User: The target is the divalent-cation tolerance protein CutA from Candidatus Marinimicrobia.

Target sequence: MDNNVFKVETTVDSLDVGEMIARITLSEKLCGCVQIIPDVTSYYHWNGKLTRSNEILVVFKTTTSRVSELMARIKEIHPYEIPEILAQEINLIDKGYHGWLDDVMKETPQ

Starting nanobody, numbered sequentially along the chain: QVQLVESGGGLVQAGGSLRLSCVVSGSTISNHIMGWYRQAPGKQRELVAAIIRDYITYYVDSVKGRFTISKDNAKKTVYLQMNSLKPEDTADYFCNLPGRVPGGGQVWGQGTQVTVSS

Structure prediction before any mutation:
Amino acid sequence: MDNNVFKVETTVDSLDVGEMIARITLSEKLCGCVQIIPDVTSYYHWNGKLTRSNEILVVFKTTTSRVSELMARIKEIHPYEIPEILAQEINLIDKGYHGWLDDVMKETPQ
Amino acid sequence: QVQLVESGGGLVQAGGSLRLSCVVSGSTISNHIMGWYRQAPGKQRELVAAIIRDYITYYVDSVKGRFTISKDNAKKTVYLQMNSLKPEDTADYFCNLPGRVPGGGQVWGQGTQVTVSS
Repeated sequence: MDNNVFKVETTVDSLDVGEMIARITLSEKLCGCVQIIPDVTSYYHWNGKLTRSNEILVVFKTTTSRVSELMARIKEIHPYEIPEILAQEINLIDKGYHGWLDDVMKETPQ
Repeated sequence: QVQLVESGGGLVQAGGSLRLSCVVSGSTISNHIMGWYRQAPGKQRELVAAIIRDYITYYVDSVKGRFTISKDNAKKTVYLQMNSLKPEDTADYFCNLPGRVPGGGQVWGQGTQVTVSS
């Protein structure tokens, strides 16, 4: 397959921001599907302290041809100074879903 | 303490125009993300428009071509110019300032009512 599928994910601290990012990236055809998973507990060190916060996970499905642009756009519109933005290639995918994603992603925005 | 105060709402006939203002105190707004949201009675709050890092704008489909978001960083003010208003635009309108770090929280204004009569 020439145009494989990627999962991209980021975290935000409100549903309103997650929806904004999803709407922008979908309207620009940078992804075909976005899932928003609330109530994520994040642990990490920040300024030398173990920190706990409640976050929201946003998961995007996109293609090889758009993944770099999607990641750059998420970074540009993300409210955090240093946002988590990760991408993972999908090795096996249902044919029907892959076809649908390819179709949605081939339309030119505007 | 960061506060957002909306103004400019009111009663207008369909096809008319209104300009909403959101004044921010206690923070700068340059290089921030600001959004306008609306909530009609009995419905969930929804995004209307966003201005991102001073130059990127986004509009939901129902308002594209009719609404314009803008800002004045020196006045710490975000605007929503609403043209060609429809009865479906009737709602409380809120501005929003998201947090810049995990757990930083977002700030909402108290809202301004827009009523569009047919």

Advisor: All structures and binding outcomes here are computed, not measured in a laboratory.

User: The first round puts arginine in place of the binder's Tyr55, a CDR2 residue that hydrogen-bonds to the target's Glu76. Does that compromise predicted binding?

Advisor: No, it roughly matches the starting design, which remains the incumbent. Despite its complementary charge, the arginine forms no lasting contact with the target.

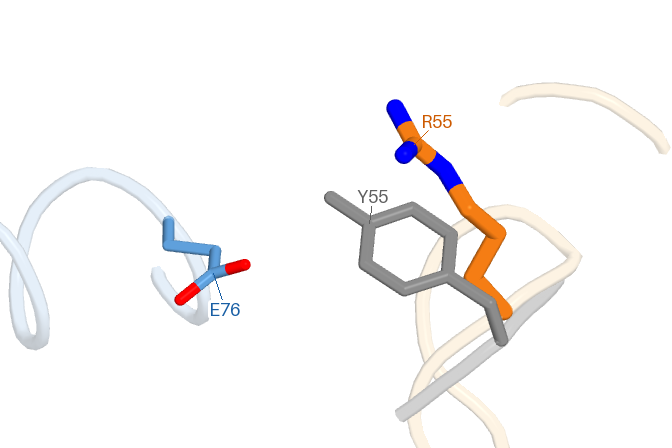
Arginine in place of Tyr55 near Glu76, with the old side chain gray, the new one orange and target residues blue. Each close-up shows one of several predicted models, with close polar atoms joined by dashes; the description keeps to bonds found in a majority of the models.

User: Gln106 in CDR3 hydrogen-bonds to the target's Asp16. Is asparagine there deleterious?

Advisor: No, it is predicted to be neutral, so the glutamine stays. The shorter amide bonds to the target's Ser14 instead, apparently an even trade.

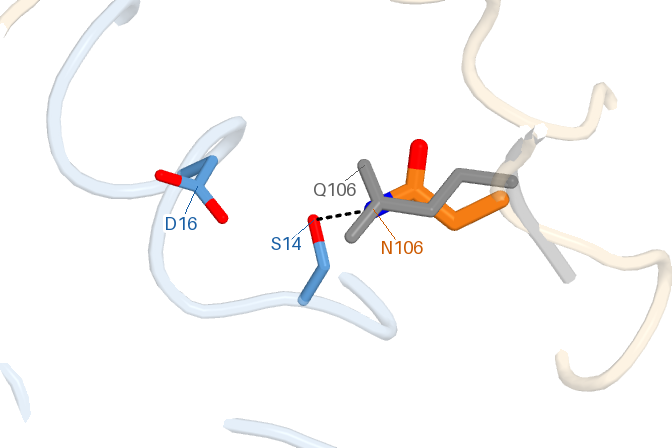
Asparagine in place of Gln106, with the target's Ser14 and Asp16.

User: Ile33 in CDR1 rests against the target's Met20 and Pro79. True or false: serine in its place would outperform the incumbent.

Advisor: False, the two are predicted to tie, and the swap is dropped. Serine loses Met20 but still touches Pro79 and hydrogen-bonds to its backbone, which may compensate. Framework contacts around the target's Asp16 also rearrange.

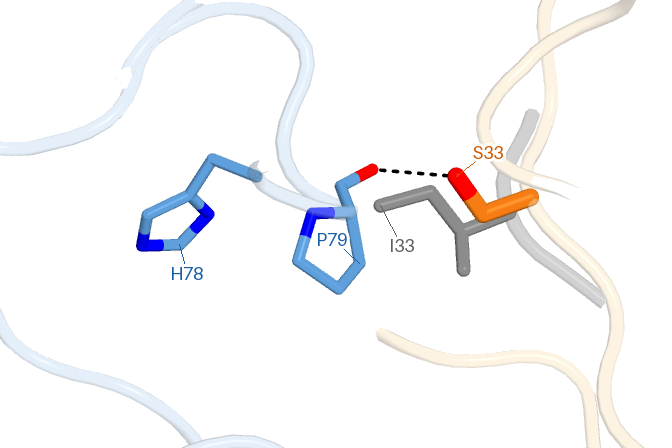
Serine in place of Ile33, with the target's His78 and Pro79 and the old binder laid onto the new pose.

User: Pro102 in CDR3 lies against the target's Tyr44, Glu55 and Tyr80. Predict the effect of arginine there on complex formation.

Advisor: Complex formation is predicted to be favoured, and Arg102 joins the incumbent. It keeps all three contacts and adds salt bridges to the target's Glu55 and Glu84. The likely reason is that its long stem can lie along the aromatic rings while its positive tip reaches both acids.

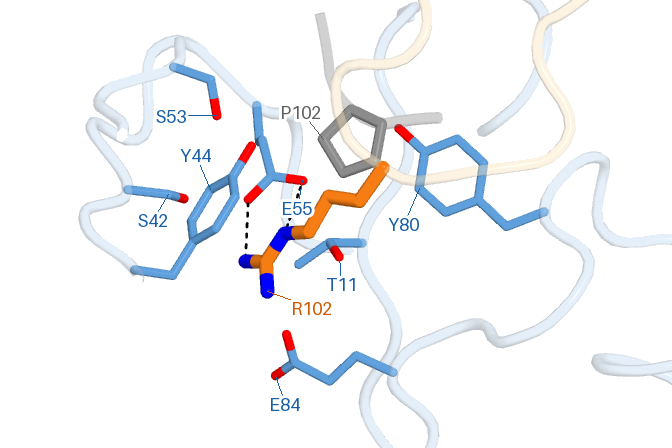
Arginine in place of Pro102, with target residues including Tyr44, Glu55, Tyr80 and Glu84.

User: Tyr58 in CDR2 covers Met20, Arg23 and Ile24 on a target helix. Does serine in its place compromise binding?

Advisor: Yes, the prediction is weaker, so the tyrosine stays. Serine reaches only Ile24, and is probably too small and polar to cover this largely greasy surface.

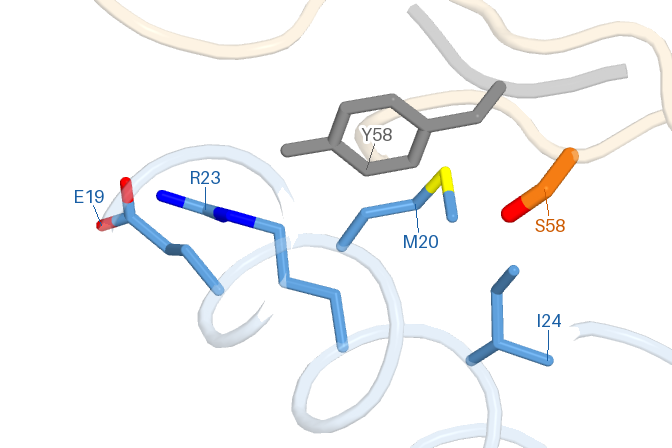
Serine in place of Tyr58, with the target's Glu19, Met20, Arg23 and Ile24.

User: Is glycine in place of that same Tyr58 deleterious?

Advisor: Yes, severely so in the prediction, and it is discarded. Glycine holds none of the three helix contacts. Across tyrosine, serine and glycine, modelled binding falls as coverage shrinks, which suggests that bulk matters here, though glycine may also loosen the backbone.

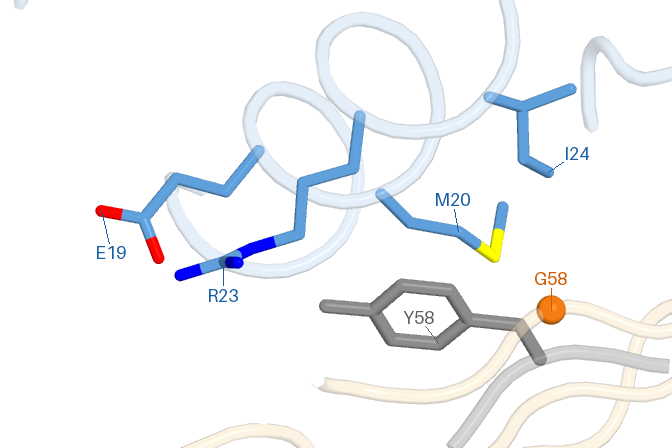
Glycine in place of Tyr58, with the target's Glu19, Met20, Arg23 and Ile24.

User: In the incumbent, Ile33 touches the target's His78 and Pro79. True or false: valine in its place would bind better.

Advisor: True, it is predicted to outperform the incumbent, and Val33 is carried forward. It contacts Met20 and Pro79, while the binder's Arg53 gains a hydrogen bond to the backbone of the target's Tyr80. Some other contacts lapse, but trimming one carbon while staying hydrophobic may let the surfaces settle together better.

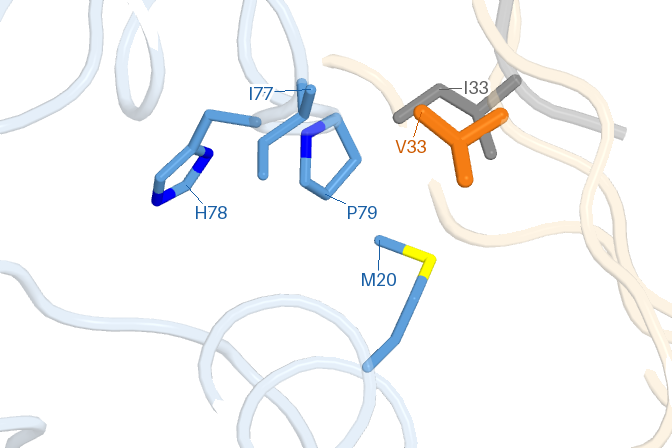
Valine in place of Ile33, with the target's Met20, Ile77, His78 and Pro79.

User: Arg53 in CDR2 now hydrogen-bonds to the target backbone at Glu76, His78 and Tyr80. What is the forecast for asparagine in its place?

Advisor: Complex formation is predicted to be disfavoured, so Arg53 remains. Only the bond to Glu76 survives, presumably because the short amide cannot span several backbone oxygens. A salt bridge gained between the binder's Arg100 and the target's Glu81 does not rescue it.

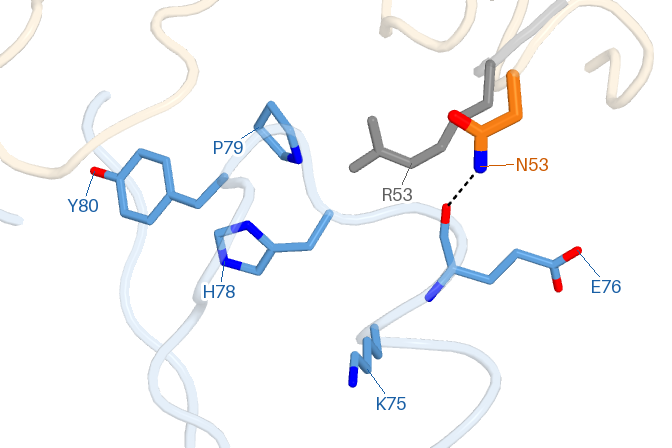
Asparagine in place of Arg53, with the target's Lys75 through Glu76 and His78 through Tyr80.

User: This round returns to arginine in place of Tyr55, which still hydrogen-bonds to the target's Glu76. Does it compromise the present incumbent?

Advisor: Yes, this time predicted binding is weaker, and Tyr55 is kept. Arginine again finds no stable partner. The same bond is lost in both rounds, so that alone cannot explain the difference; the cost seems to depend on the rest of the binder.

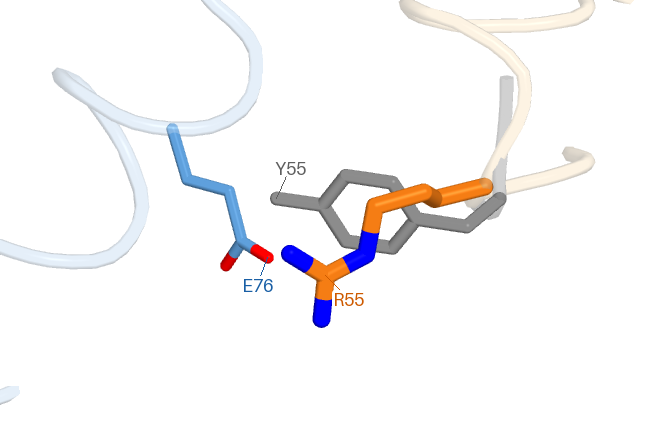
Arginine in place of Tyr55, with the target's Glu76.

User: Arg100 in CDR3 makes a backbone-to-backbone hydrogen bond with the target's Glu81. Is phenylalanine there deleterious?

Advisor: Yes, it is predicted to be, and it is set aside. The backbone bond persists and the ring leans on Glu81, but the binder's Gly103, Gly104 and Gly105 all lose backbone hydrogen bonds to the target's Asp13. The bulky ring may be shifting the rest of the loop.

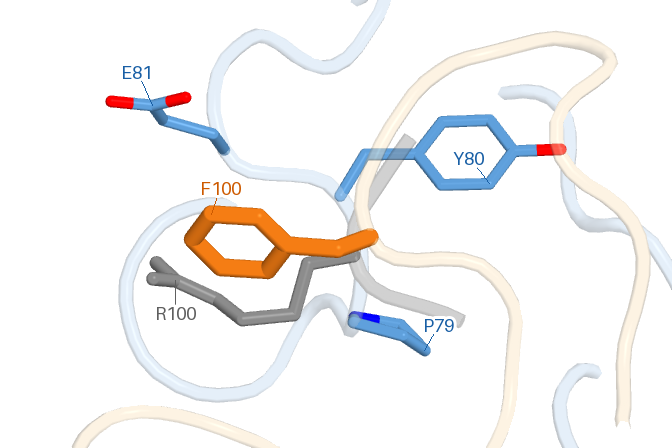
Phenylalanine in place of Arg100, with the target's Pro79, Tyr80 and Glu81.

User: Ile52 in CDR2 sits against the target's Ile77. True or false: tyrosine in its place would outperform the incumbent.

Advisor: False, it is predicted to underperform badly, so Ile52 stays. The modelled complex is too uncertain for its contacts to be read. One possibility is that a rigid ring does not fit where the compact isoleucine does.

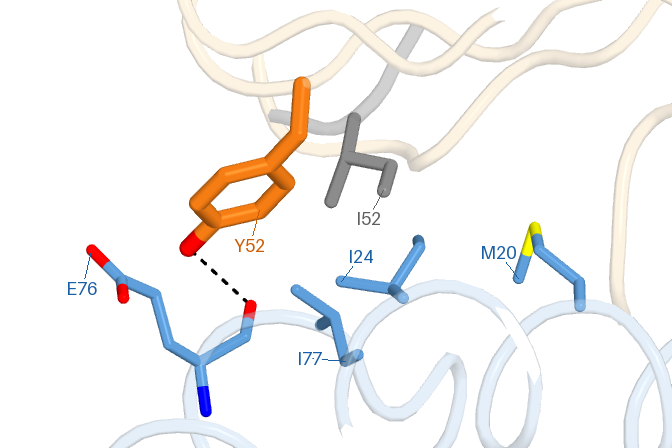
Tyrosine in place of Ile52, with the target's Met20, Ile24, Glu76 and Ile77.

User: Gly99 in CDR3 only grazes the target's Pro79 and Tyr80. Predict what serine in its place does to complex formation.

Advisor: The complex is predicted to be favoured, and Ser99 enters the incumbent. Serine is just as peripheral, so its own contacts do not explain the gain. Elsewhere, contacts shift both ways: the binder's Ile56 gains the target's Ile77 and Tyr58 regains Met20, while Val33 and Ala50 lose Met20. Serine, being less flexible than glycine, may steady the loop.

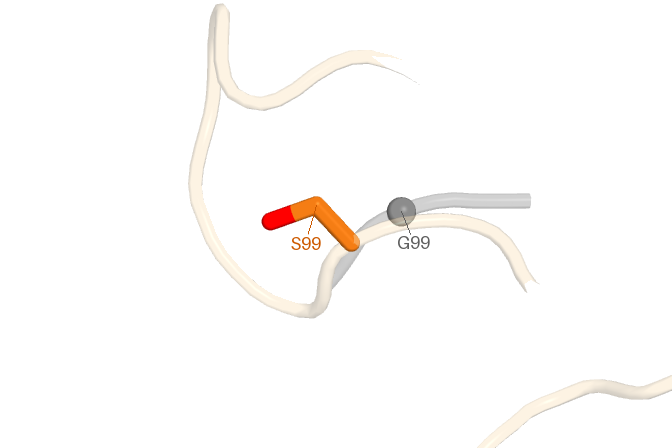
Serine in place of Gly99, with no target residue close enough to be drawn.

User: His32 in CDR1 has no consistent contact with the target. Does arginine in its place compromise binding?

Advisor: No, it matches the incumbent in the prediction and is not adopted. Arginine makes no regular contact either, so this position seems to contribute little directly.

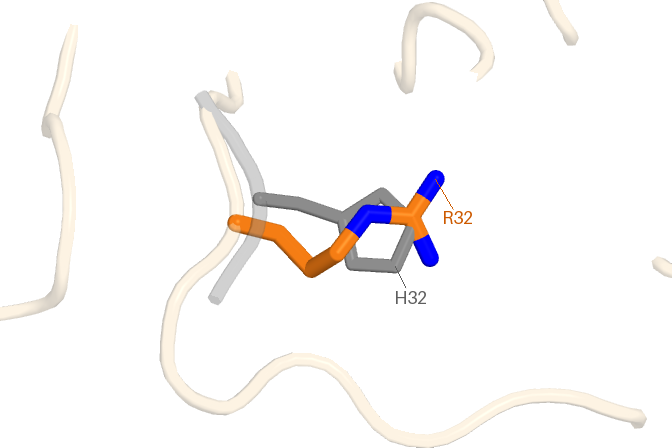
Arginine in place of His32, with no target residue close enough to be drawn.

User: Arg100 now rests on the target's Glu81 as well as bonding to its backbone. Is proline in its place deleterious?

Advisor: No, it is computed to be neutral, and the incumbent is unchanged. Proline keeps both contacts; having no amide hydrogen, it must supply its carbonyl to the bond. Positive charge therefore looks dispensable here, and phenylalanine's trouble more likely comes from its size or shape.

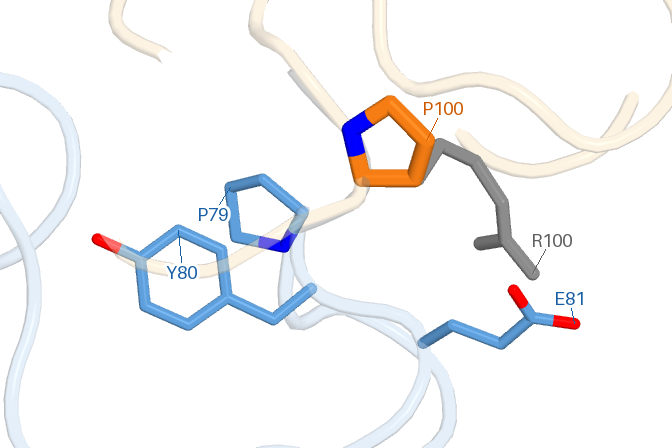
Proline in place of Arg100, with the target's Pro79, Tyr80 and Glu81.

User: In this incumbent, Arg53 bonds to the target backbone only at Glu76. True or false: histidine in its place would bind better.

Advisor: False, the prediction is a tie, so arginine stays. Histidine preserves that bond and also lies against Glu76. It has just one bond to replace, whereas asparagine faced three, which may account for their different fates.

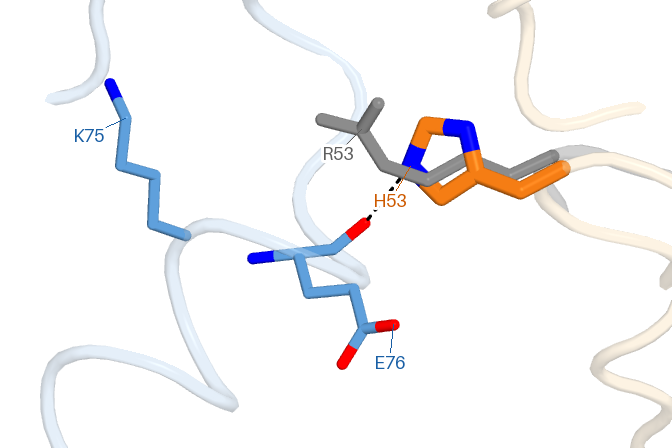
Histidine in place of Arg53, with the target's Lys75 and Glu76.

User: Ala50 in CDR2 just brushes the target's Met20. What is expected from methionine in its place?

Advisor: It is predicted to leave complex formation about the same, and Ala50 is retained. Methionine reaches the target's Asp16, Val17 and Met20, so there is room for it. The cost of immobilising a flexible chain may cancel the added contact.

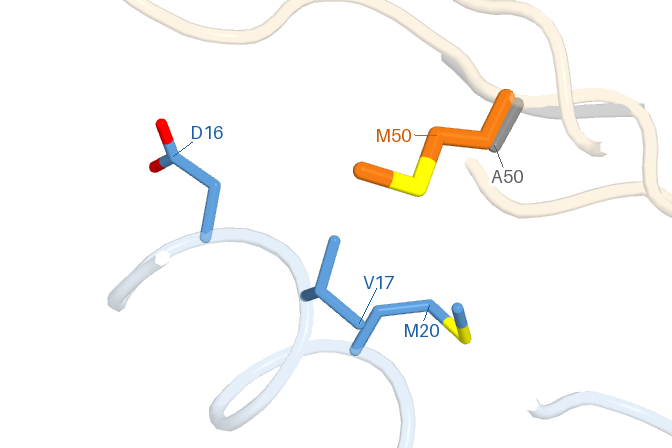
Methionine in place of Ala50, with the target's Asp16, Val17 and Met20.

User: Ile52 now nestles against the target's Met20 and Ile77. Does tryptophan in its place compromise binding?

Advisor: Yes, it is predicted to compromise it heavily, and it is rejected. Tryptophan touches both residues and even hydrogen-bonds to the backbone of Ile77, so the contacts do not explain the drop. Together with the tyrosine result, it suggests that large aromatic rings crowd this spot.

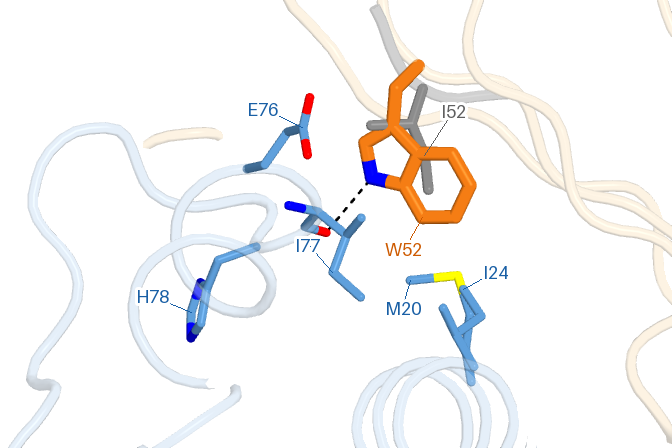
Tryptophan in place of Ile52, with the target's Met20, Ile24, Glu76, Ile77 and His78.

User: Which design is best overall?

Advisor: The one with valine in place of Ile33, serine in place of Gly99 and arginine in place of Pro102. It is predicted to bind far better than the start, with a confidently modelled interface.

Final sequence: QVQLVESGGGLVQAGGSLRLSCVVSGSTISNHVMGWYRQAPGKQRELVAAIIRDYITYYVDSVKGRFTISKDNAKKTVYLQMNSLKPEDTADYFCNLPSRVRGGGQVWGQGTQVTVSS

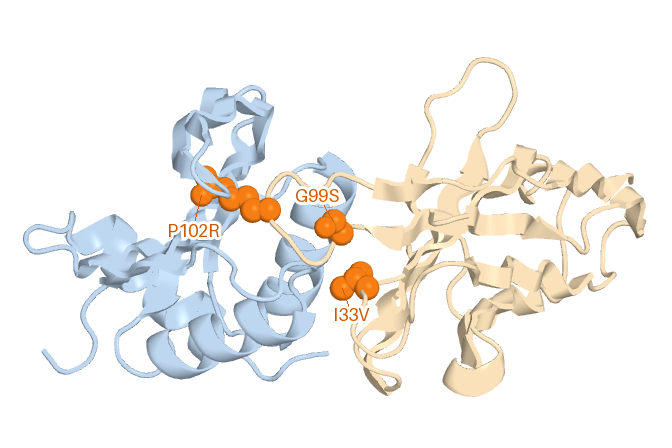
The whole final complex, with the target pale blue, the binder pale orange and the changed side chains as orange spheres.

User: What does this target want from a binder?

Advisor: The predictions favour closely fitted hydrophobic cover over the target's Met20, Ile24, Ile77 and Pro79. On the binder, that means a broad side chain such as tyrosine at 58, a compact branched one at 52 and valine at 33, supported by Leu47 and Ile56.

In CDR3 they favour arginine at 102, lying on the target's Tyr44 and Tyr80 and pairing with Glu55 and Glu84, and serine over glycine at 99. Position 100 holds the target's Glu81 through its backbone and accepts arginine or proline. Near the target's Glu76, they favour keeping Tyr55 and a hydrogen-bond donor such as arginine or histidine at 53.

The swaps to avoid, by these predictions, are large aromatics at 52, tiny residues at 58, phenylalanine at 100, asparagine at 53 and arginine at 55. Neither extra contacts nor an opposite charge nearby is enough to improve modelled binding unless the side chain also fits.